Recognition of a MarR family regulator by a helical minibinder

The target is a DNA-binding transcriptional regulator of the MarR family from Rhodospirillales, and the binder is a minibinder of 86 residues.

Target sequence: MACDPSPEPRFIDGYLPYLLARASHAVSSEFHARLKAQGIGVVEWRVLASLSGSSGEAVGTLAAACLMQQPTMTKLIGRMALEGLVERHAEPGDRRIVRVGLTPRGAAIAAELTEAARAHEAELTAAMPDDQAGTMRALLRGLIDRSGA

Starting design: GKVTQEQAKNAIEKVYDKYKPDLWQTAFLQGSAPMESSLYEIEDIIDFGKDPEDMLEDAEDALNDLKPFIPDSDADDMIREVYRNL

Predicted complex (target, then binder):
């Protein structure tokens, strides 16, 4: 022991919220490189993924889902609408609520990117022993549910 | 002045690259997904921005969005540094 001064684990190296943030960034960065190669921004991907399979979302709901400030989301949606990826319309009965949905072109791109994301996830989980991906999803879902998210 | 797309990109990227390790470490230590989103926005501006004036405005907005997570003076210094790099 005295002649083998192995580095002590720092508290932060085992701190679960830190590990979750680091792991998420590391895994996501692999896929973000594929997005970049296709000319798709990371925040655009988050919007496309959040709207995929949805009939439309209020802008505030979308901002919360994408973990962005609402003014920043509103600006992004405007840009994506100009690119023909999304469309906006006022919520019936409350003109202060703007709903956002995918255009047919946006939906096609979202489907292609979702397929690529599934392929990336399959590569990741293929390296995991004993199908630990299912266990991990259950644990992560449990953590999310206990916080009221 | 008349800033080109390349000039805006380089000015923003120089600041981002300089502070990137510290900003990401701060985001990880805080577990702050909103902070991470702002950092990805800056990367998207660098990678895909087209109109230089829009890029600079968007970068300024993204750097201001860091203020809940870093000192206001640090965000303001980064913004000034972007414009100094032009």
């Amino acid at each position: 022991m005295a002649c083998d001064p192995s580095p002590e684990p720092r508290f932060i190296d085992g701190y679960l919220p830190y590990l979750l943030a680091r792991a998420s960034h590391a895994v996501s960065s692999e896929f973000h490189a594929r997005l970049k190669a296709q000319g798709i921004g990371v925040v655009e991907w988050r919007v496309l993924a959040s709207l995929s399979g949805s009939s439309g979302e209020a802008v505030g709901t979308l901002a919360a889902a994408c973990l962005m400030q609402q003014p920043t989301m509103t600006k992004l949606i405007g840009r994506m609408a100009l690119e023909g990826l999304v469309e906006r319309h006022a919520e019936p009965g409350d003109r202060r609520i703007v709903r956002v949905g995918l255009t047919p072109r946006g939906a096609a791109i979202a489907a292609e990117l979702t397929e690529a994301a599934r392929a990336h996830e399959a590569e990741l989980t293929a390296a995991m022993p004993d199908d630990q991906a299912g266990t991990m999803r259950a644990l992560l879902r449990g953590l999310i549910d206990r916080s009221g998210a | 002045g008349k800033v080109t797309q390349e000039q805006a990109k380089n000015a923003i990227e120089k600041v981002y690259d300089k502070y990137k390790p510290d900003l990401w470490q701060t985001a990880f230590l805080q577990g702050s997904a909103p902070m991470e989103s702002s950092l990805y926005e800056i990367e998207d501006i660098i990678d895909f921005g087209k109109d230089p004036e829009d890029m600079l405005e968007d970068a300024e907005d993204a750097l201001n969005d860091l203020k809940p997570f870093i000192p206001d003076s640090d965000a303001d210094d980064m913004i000034r540094e972007v414009y100094r790099n032009l």

The starting design meets the target with three helices. On helix 1, Trp24, Phe28 and Leu29 cover a patch formed by target Ile12, Tyr18, Ala21, Arg22 and His25. On helix 2, Ser37 hydrogen-bonds to target Arg46, Tyr40 lies against target His25, His32, Val42 and Arg46, and Asp44, Asp47 and Phe48 engage the target between Lys36 and Val43. Helix 3 presents aspartates to target Thr72 and Lys75. All structures and binding effects here are computed, not measured.

Each mutant is made from the reference, meaning the best design so far, and is compared with it.

1. Introducing Asp44Tyr into the starting design leaves its predicted affinity about the same. The aspartate rests on target Gly41 and Val42 and hydrogen-bonds to the backbone of Val42 and Val43. Tyrosine gives up those bonds but forms others with target Glu44, Arg79 and Glu83, while binder Glu41 gains a salt bridge to target Arg79. One polar network appears to compensate for the other. The starting design remains the reference.

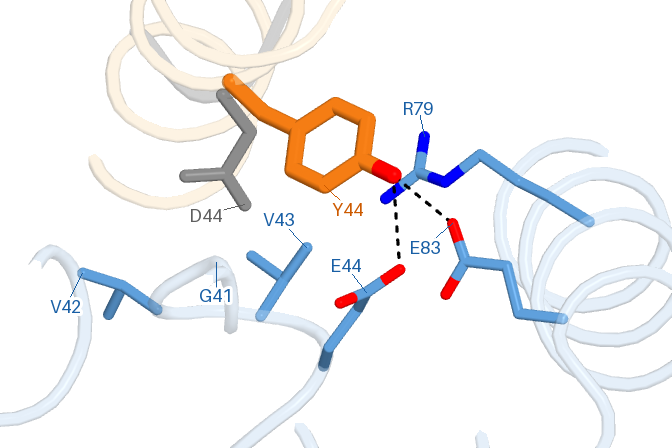
Asp44Tyr near target Gly41, Val42, Val43, Glu44, Arg79 and Glu83, with the old side chain gray, the new one orange and target residues blue. Each close-up shows one of several predicted models, with close polar atoms joined by dashes; the text goes by what most predictions agree on, which may be fewer bonds.

2. Relative to the reference, Leu29Tyr/Ser37Thr is predicted to be a better binder. Tyr29 covers target Ile12 and Tyr18, as leucine does. Thr37 keeps the hydrogen bond to target Arg46 and packs against target Leu67 instead of bonding to its backbone, while binder Ala33 loses most of its contact with that leucine. The broader ring or the added methyl group may improve nonpolar packing, but their effects cannot be separated. Both mutations are carried forward.

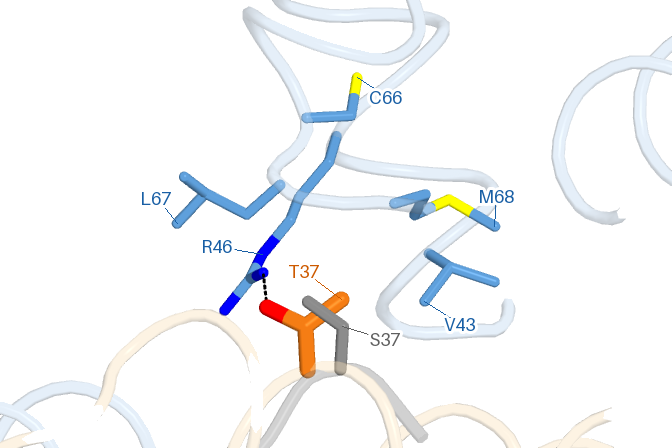
Ser37Thr with target Val43, Arg46, Cys66, Leu67 and Met68.

3. Glu41Asp, set against the reference, is equivalent in predicted binding. The glutamate on helix 2 lies against target Met68, whereas the shorter aspartate only grazes target Val43, Met68 and Thr72. The glutamate's packing therefore seems to contribute little. The mutation is not kept.

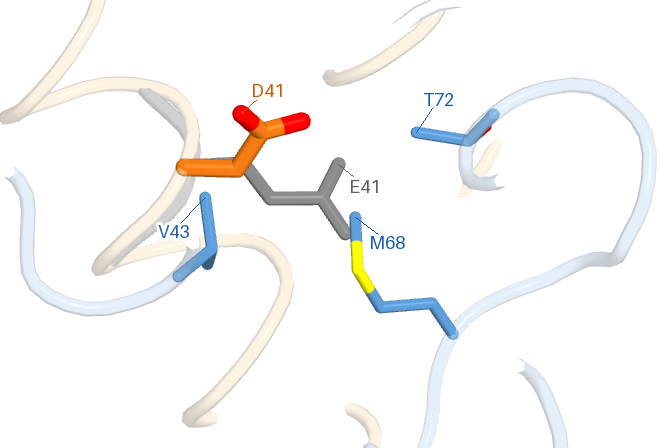
Glu41Asp with target Val43, Met68 and Thr72.

4. Checked in silico, Phe28Ser looks like a downgrade. The phenylalanine spans Tyr18, Ala21, Arg22 and His25 along one face of a target helix. Serine still reaches Tyr18 and Arg22 but loses Ala21 and His25, and a small polar group probably cannot bury this surface as a ring does. Binder Phe28 stays.

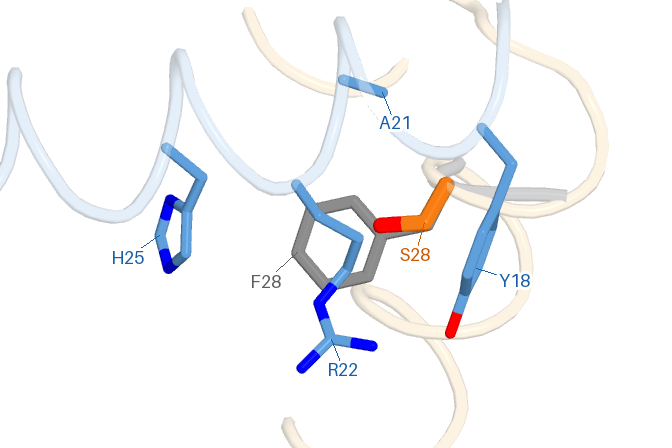
Phe28Ser with target Tyr18, Ala21, Arg22 and His25.

5. There is reason to expect that Asp44Val makes binding far weaker. The mutant cannot be placed reliably on the target, so its contacts are unknown. A valine side chain can supply neither the aspartate's hydrogen bonds to the backbone of target Val42 and Val43 nor the alternatives that tyrosine finds, which may account for the loss. The reference is unchanged.

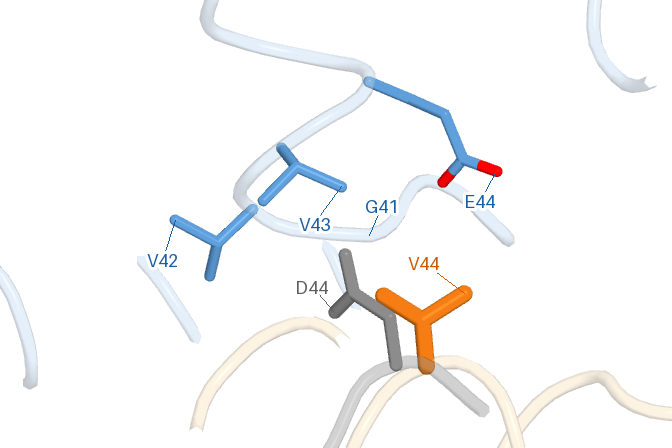
Asp44Val with target Gly41, Val42, Val43 and Glu44.

6. Introducing Phe28Leu/Tyr40Glu greatly lowers the predicted affinity. Leu28 retains target Ala21, Arg22 and His25 but loses Tyr18. Glu40 stays on target Val42 and forms a salt bridge with target Arg46, but lacks the tyrosine's contacts with target His25 and His32. The ion pair apparently cannot repay the lost aromatic packing, although the share of each mutation is unknown. Neither is kept.

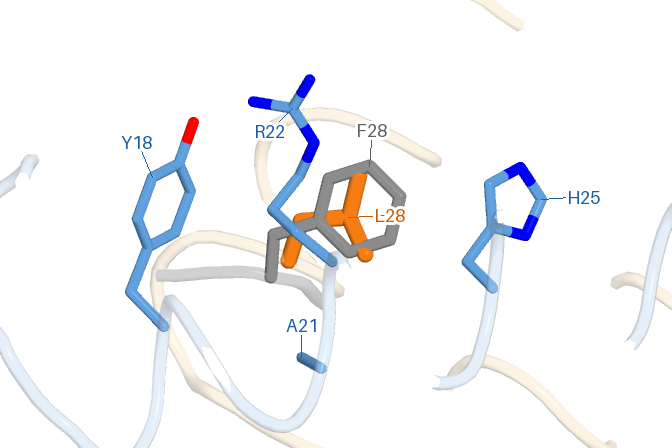
Phe28Leu with target Tyr18, Ala21, Arg22 and His25.

7. Glu57Asn and the reference are computed to bind about equally. The glutamate on helix 3 forms a salt bridge with target Lys75, which asparagine hardly reaches. Binder Asp58 and Asp61 also pair with this lysine and may make the bridge redundant. Glu57 remains in the binder.

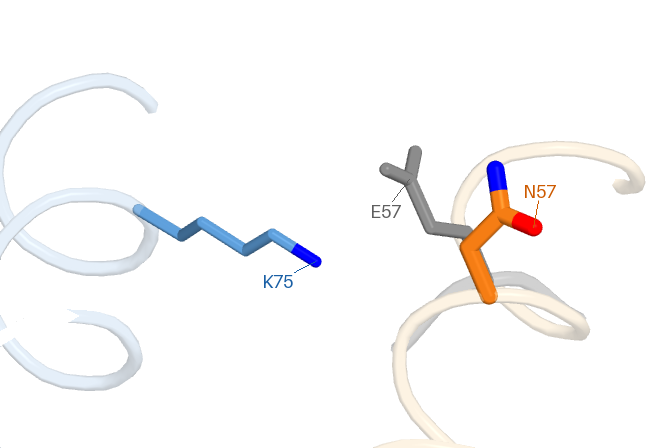
Glu57Asn with target Lys75.

8. Examined in silico, Gly31Met/Thr37Met appears to weaken binding. In a binder loop, Met31 replaces a glancing contact with target Pro17 and Ala21 by packing against target Tyr15, Pro17 and Tyr18, and binder Tyr29 gains a hydrogen bond to target Arg10. Met37 lies against target Val43, Arg46 and Met68, but loses the threonine's bond to Arg46 and its contact with Leu67. That loss, or the removal of a flexible glycine, may outweigh the added surface. Both mutations are dropped.

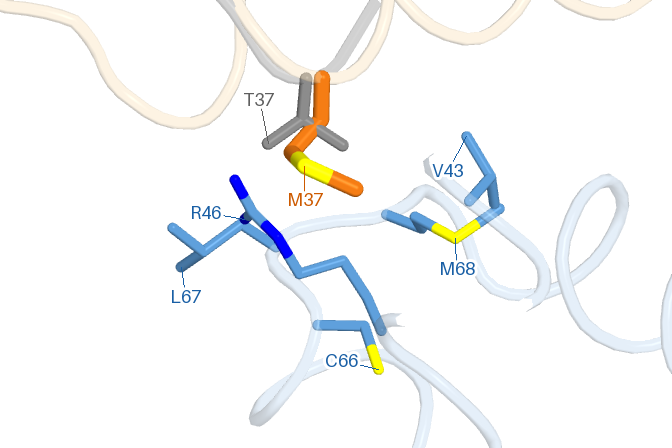
Thr37Met with target Val43, Arg46, Cys66, Leu67 and Met68.

9. There is reason to expect that Glu36Met makes binding stronger. The glutamate on helix 2 only brushes target Ala21. Methionine settles against target Ala21 and His25, and binder Tyr40 gains a hydrogen bond to that histidine. The benefit may come from removing a charge beside a largely nonpolar patch, and need not depend on the new contacts. This mutant becomes the reference.

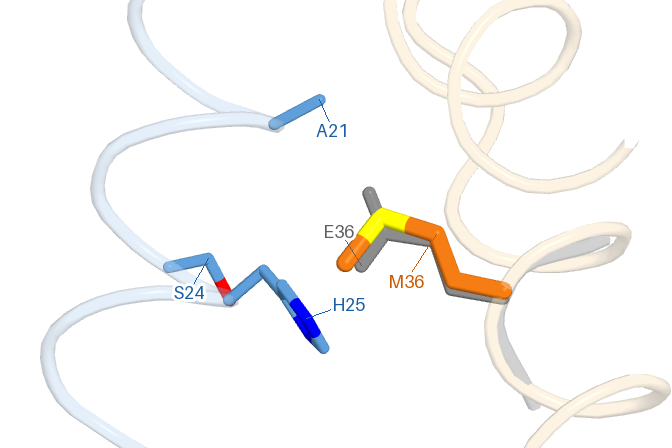
Glu36Met with target Ala21, Ser24 and His25.

10. Introducing Phe28Trp/Asp44Tyr lowers the modelled affinity. Trp28 touches the same target residues as phenylalanine. Tyr44 exchanges the aspartate's backbone bonds for a hydrogen bond to target Glu44, and rests on target Gly41, Val43, Glu44 and Leu76. Binder Tyr40 gains contact with target Arg46 but loses its bond to His25. The neutral result in mutant 1 casts suspicion on the bulkier indole, but the background and the tyrosine's contacts differ here, so the cause stays open. The pair is not kept.

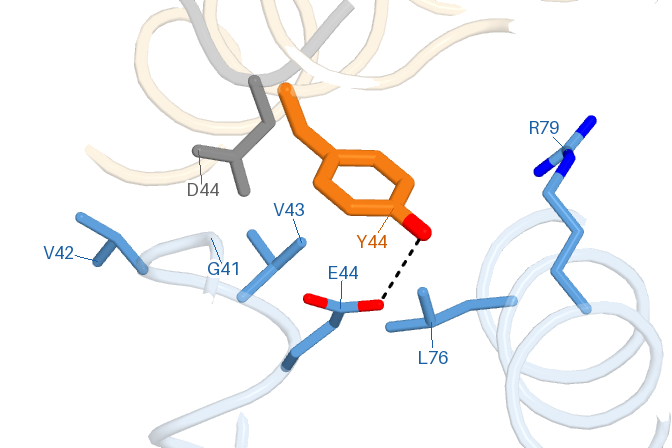
Asp44Tyr with target Gly41, Val42, Val43, Glu44, Leu76 and Arg79.

11. Relative to the reference, Asp58Ser is predicted to be an equivalent binder. The aspartate on helix 3 forms salt bridges with target Lys75 and Arg79. Serine hydrogen-bonds to Arg79, and binder Asp54 takes up a salt bridge with the same arginine, suggesting that neighbouring acids can stand in for one another. Binder Asp58 is retained.

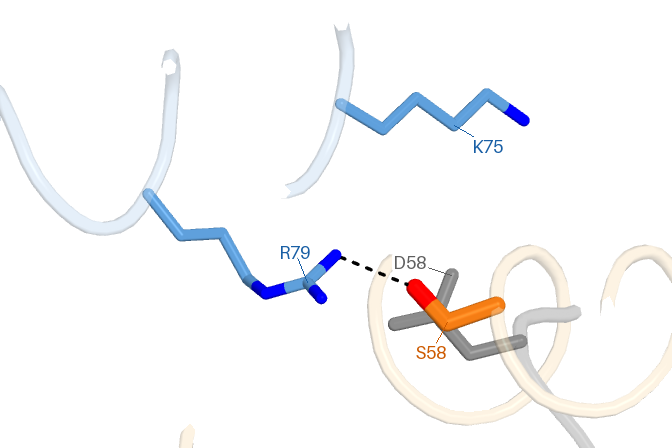
Asp58Ser with target Lys75 and Arg79.

12. Ala33Gly comes out level with the reference in computed binding. Both residues, near the start of helix 2, make only marginal contact with target Leu67, so the methyl group probably offers little to lose. The reference stands.

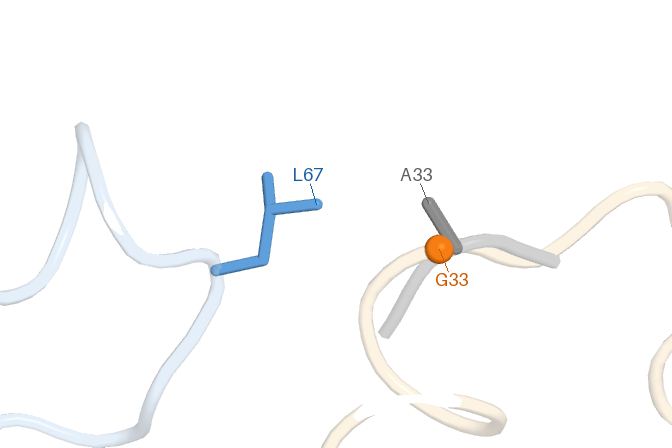
Ala33Gly with target Leu67.

13. Checked in silico, Glu41Tyr looks like an upgrade. Where glutamate packs only against target Met68, tyrosine covers target Val43, Met68 and Thr72. A broad ring plausibly suits this mostly nonpolar surface better than either acid does, even though binder Asp58 loses its salt bridge to target Lys75. The mutation is carried forward.

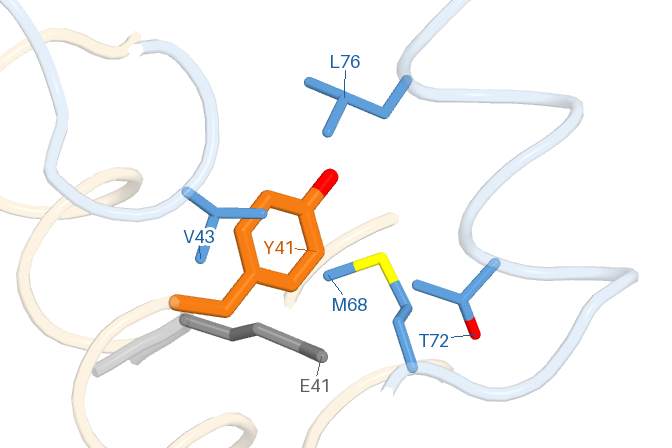
Glu41Tyr with target Val43, Met68, Thr72 and Leu76.

14. Met36Ile is expected to make binding neither stronger nor weaker. Isoleucine loses the methionine's contact with target His25 and only skims Ala21, while binder Tyr40 gains a hydrogen bond to target Ser28. Either that bond compensates or the methionine's packing matters little. Binder Met36 stays.

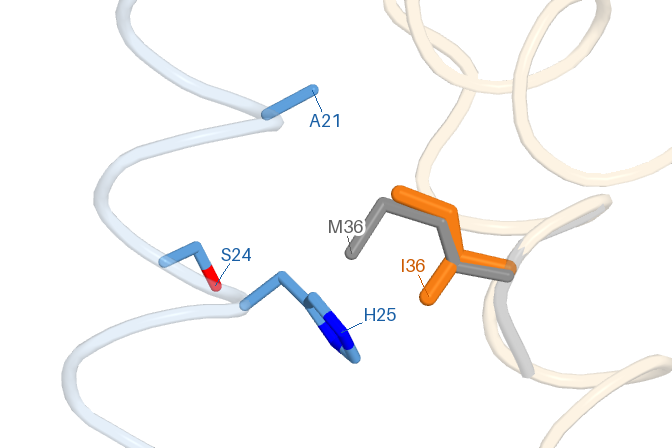
Met36Ile with target Ala21, Ser24 and His25.

15. Introducing Met36Thr roughly preserves the predicted affinity. The methionine's packing against target Ala21 and His25 disappears, and threonine makes no consistent contact in its place. Since three different uncharged residues serve about equally, the gain in mutant 9 probably owes more to removing glutamate than to adding methionine. The reference is unchanged.

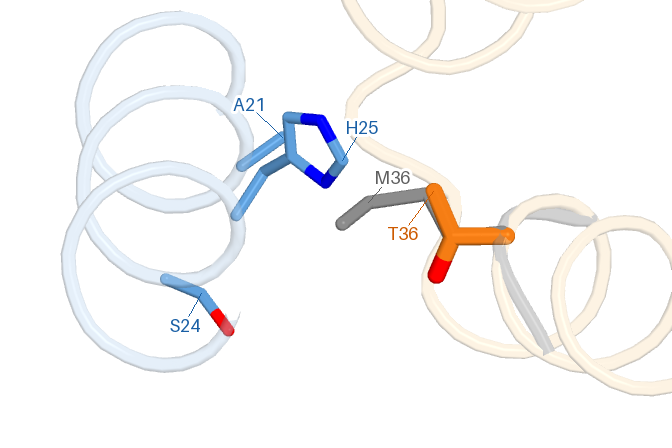
Met36Thr with target Ala21, Ser24 and His25.

16. Relative to the reference, Pro34Arg is modelled as an equivalent binder. The proline, early in helix 2, scarcely meets target Leu67, whereas arginine lies against it. The contacts do not explain why this added packing brings no gain. The mutation is not kept.

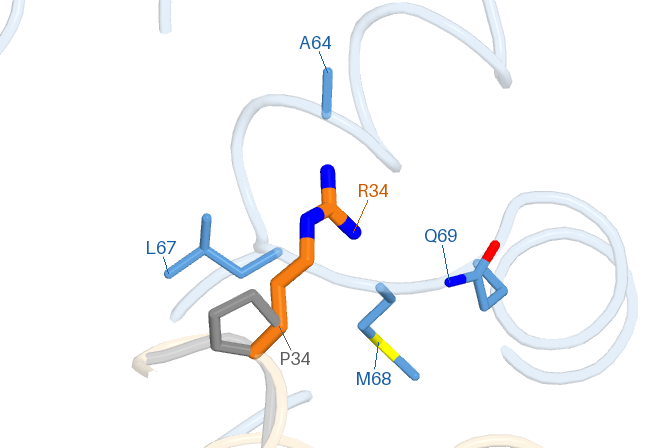
Pro34Arg with target Ala64, Leu67, Met68 and Gln69.

The best design overall is mutant 13, which carries Leu29Tyr/Glu36Met/Ser37Thr/Glu41Tyr. It is predicted to bind far better than the starting design, and its interface is modelled with confidence.

Final design: GKVTQEQAKNAIEKVYDKYKPDLWQTAFYQGSAPMMTSLYYIEDIIDFGKDPEDMLEDAEDALNDLKPFIPDSDADDMIREVYRNL

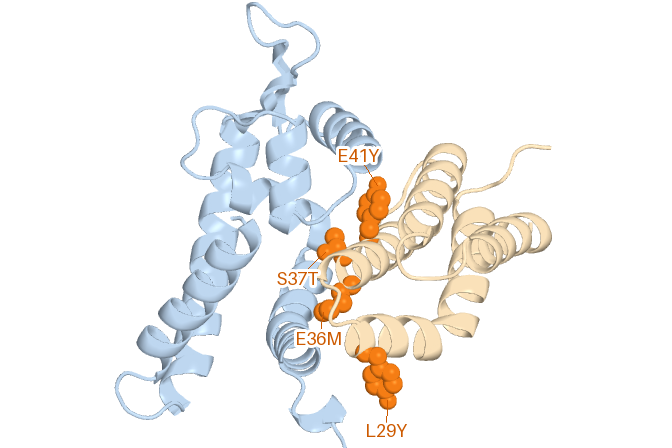
The final complex, with the target pale blue, the binder pale orange and the side chains that differ from the start as orange spheres.

For this target, the predictions favor an aromatic contact surface with well-placed polar anchors. Binder Phe28 covers the target helix from Tyr18 to His25, binder Tyr40 spans target His25, His32 and Val42, and binder Tyr41 covers target Val43, Met68 and Thr72. Binder Tyr29 and Thr37 are favored as a pair, with the threonine bonded to target Arg46. Binder position 44 appears to need a hydrogen-bonding side chain, such as aspartate against the target backbone, and position 36 an uncharged one. Helix 3 offers an acidic face to target Lys75 and Arg79 but can spare either Glu57 or Asp58, and binder positions 33 and 34 tolerate the changes tried.

The predictions disfavor serine at binder position 28, valine at 44, glutamate at 36 and acids at 41, as well as the pairs Phe28Leu/Tyr40Glu, Gly31Met/Thr37Met and Phe28Trp/Asp44Tyr. Added bulk fares best where it covers nonpolar surface and leaves the existing rings and anchoring hydrogen bonds in place.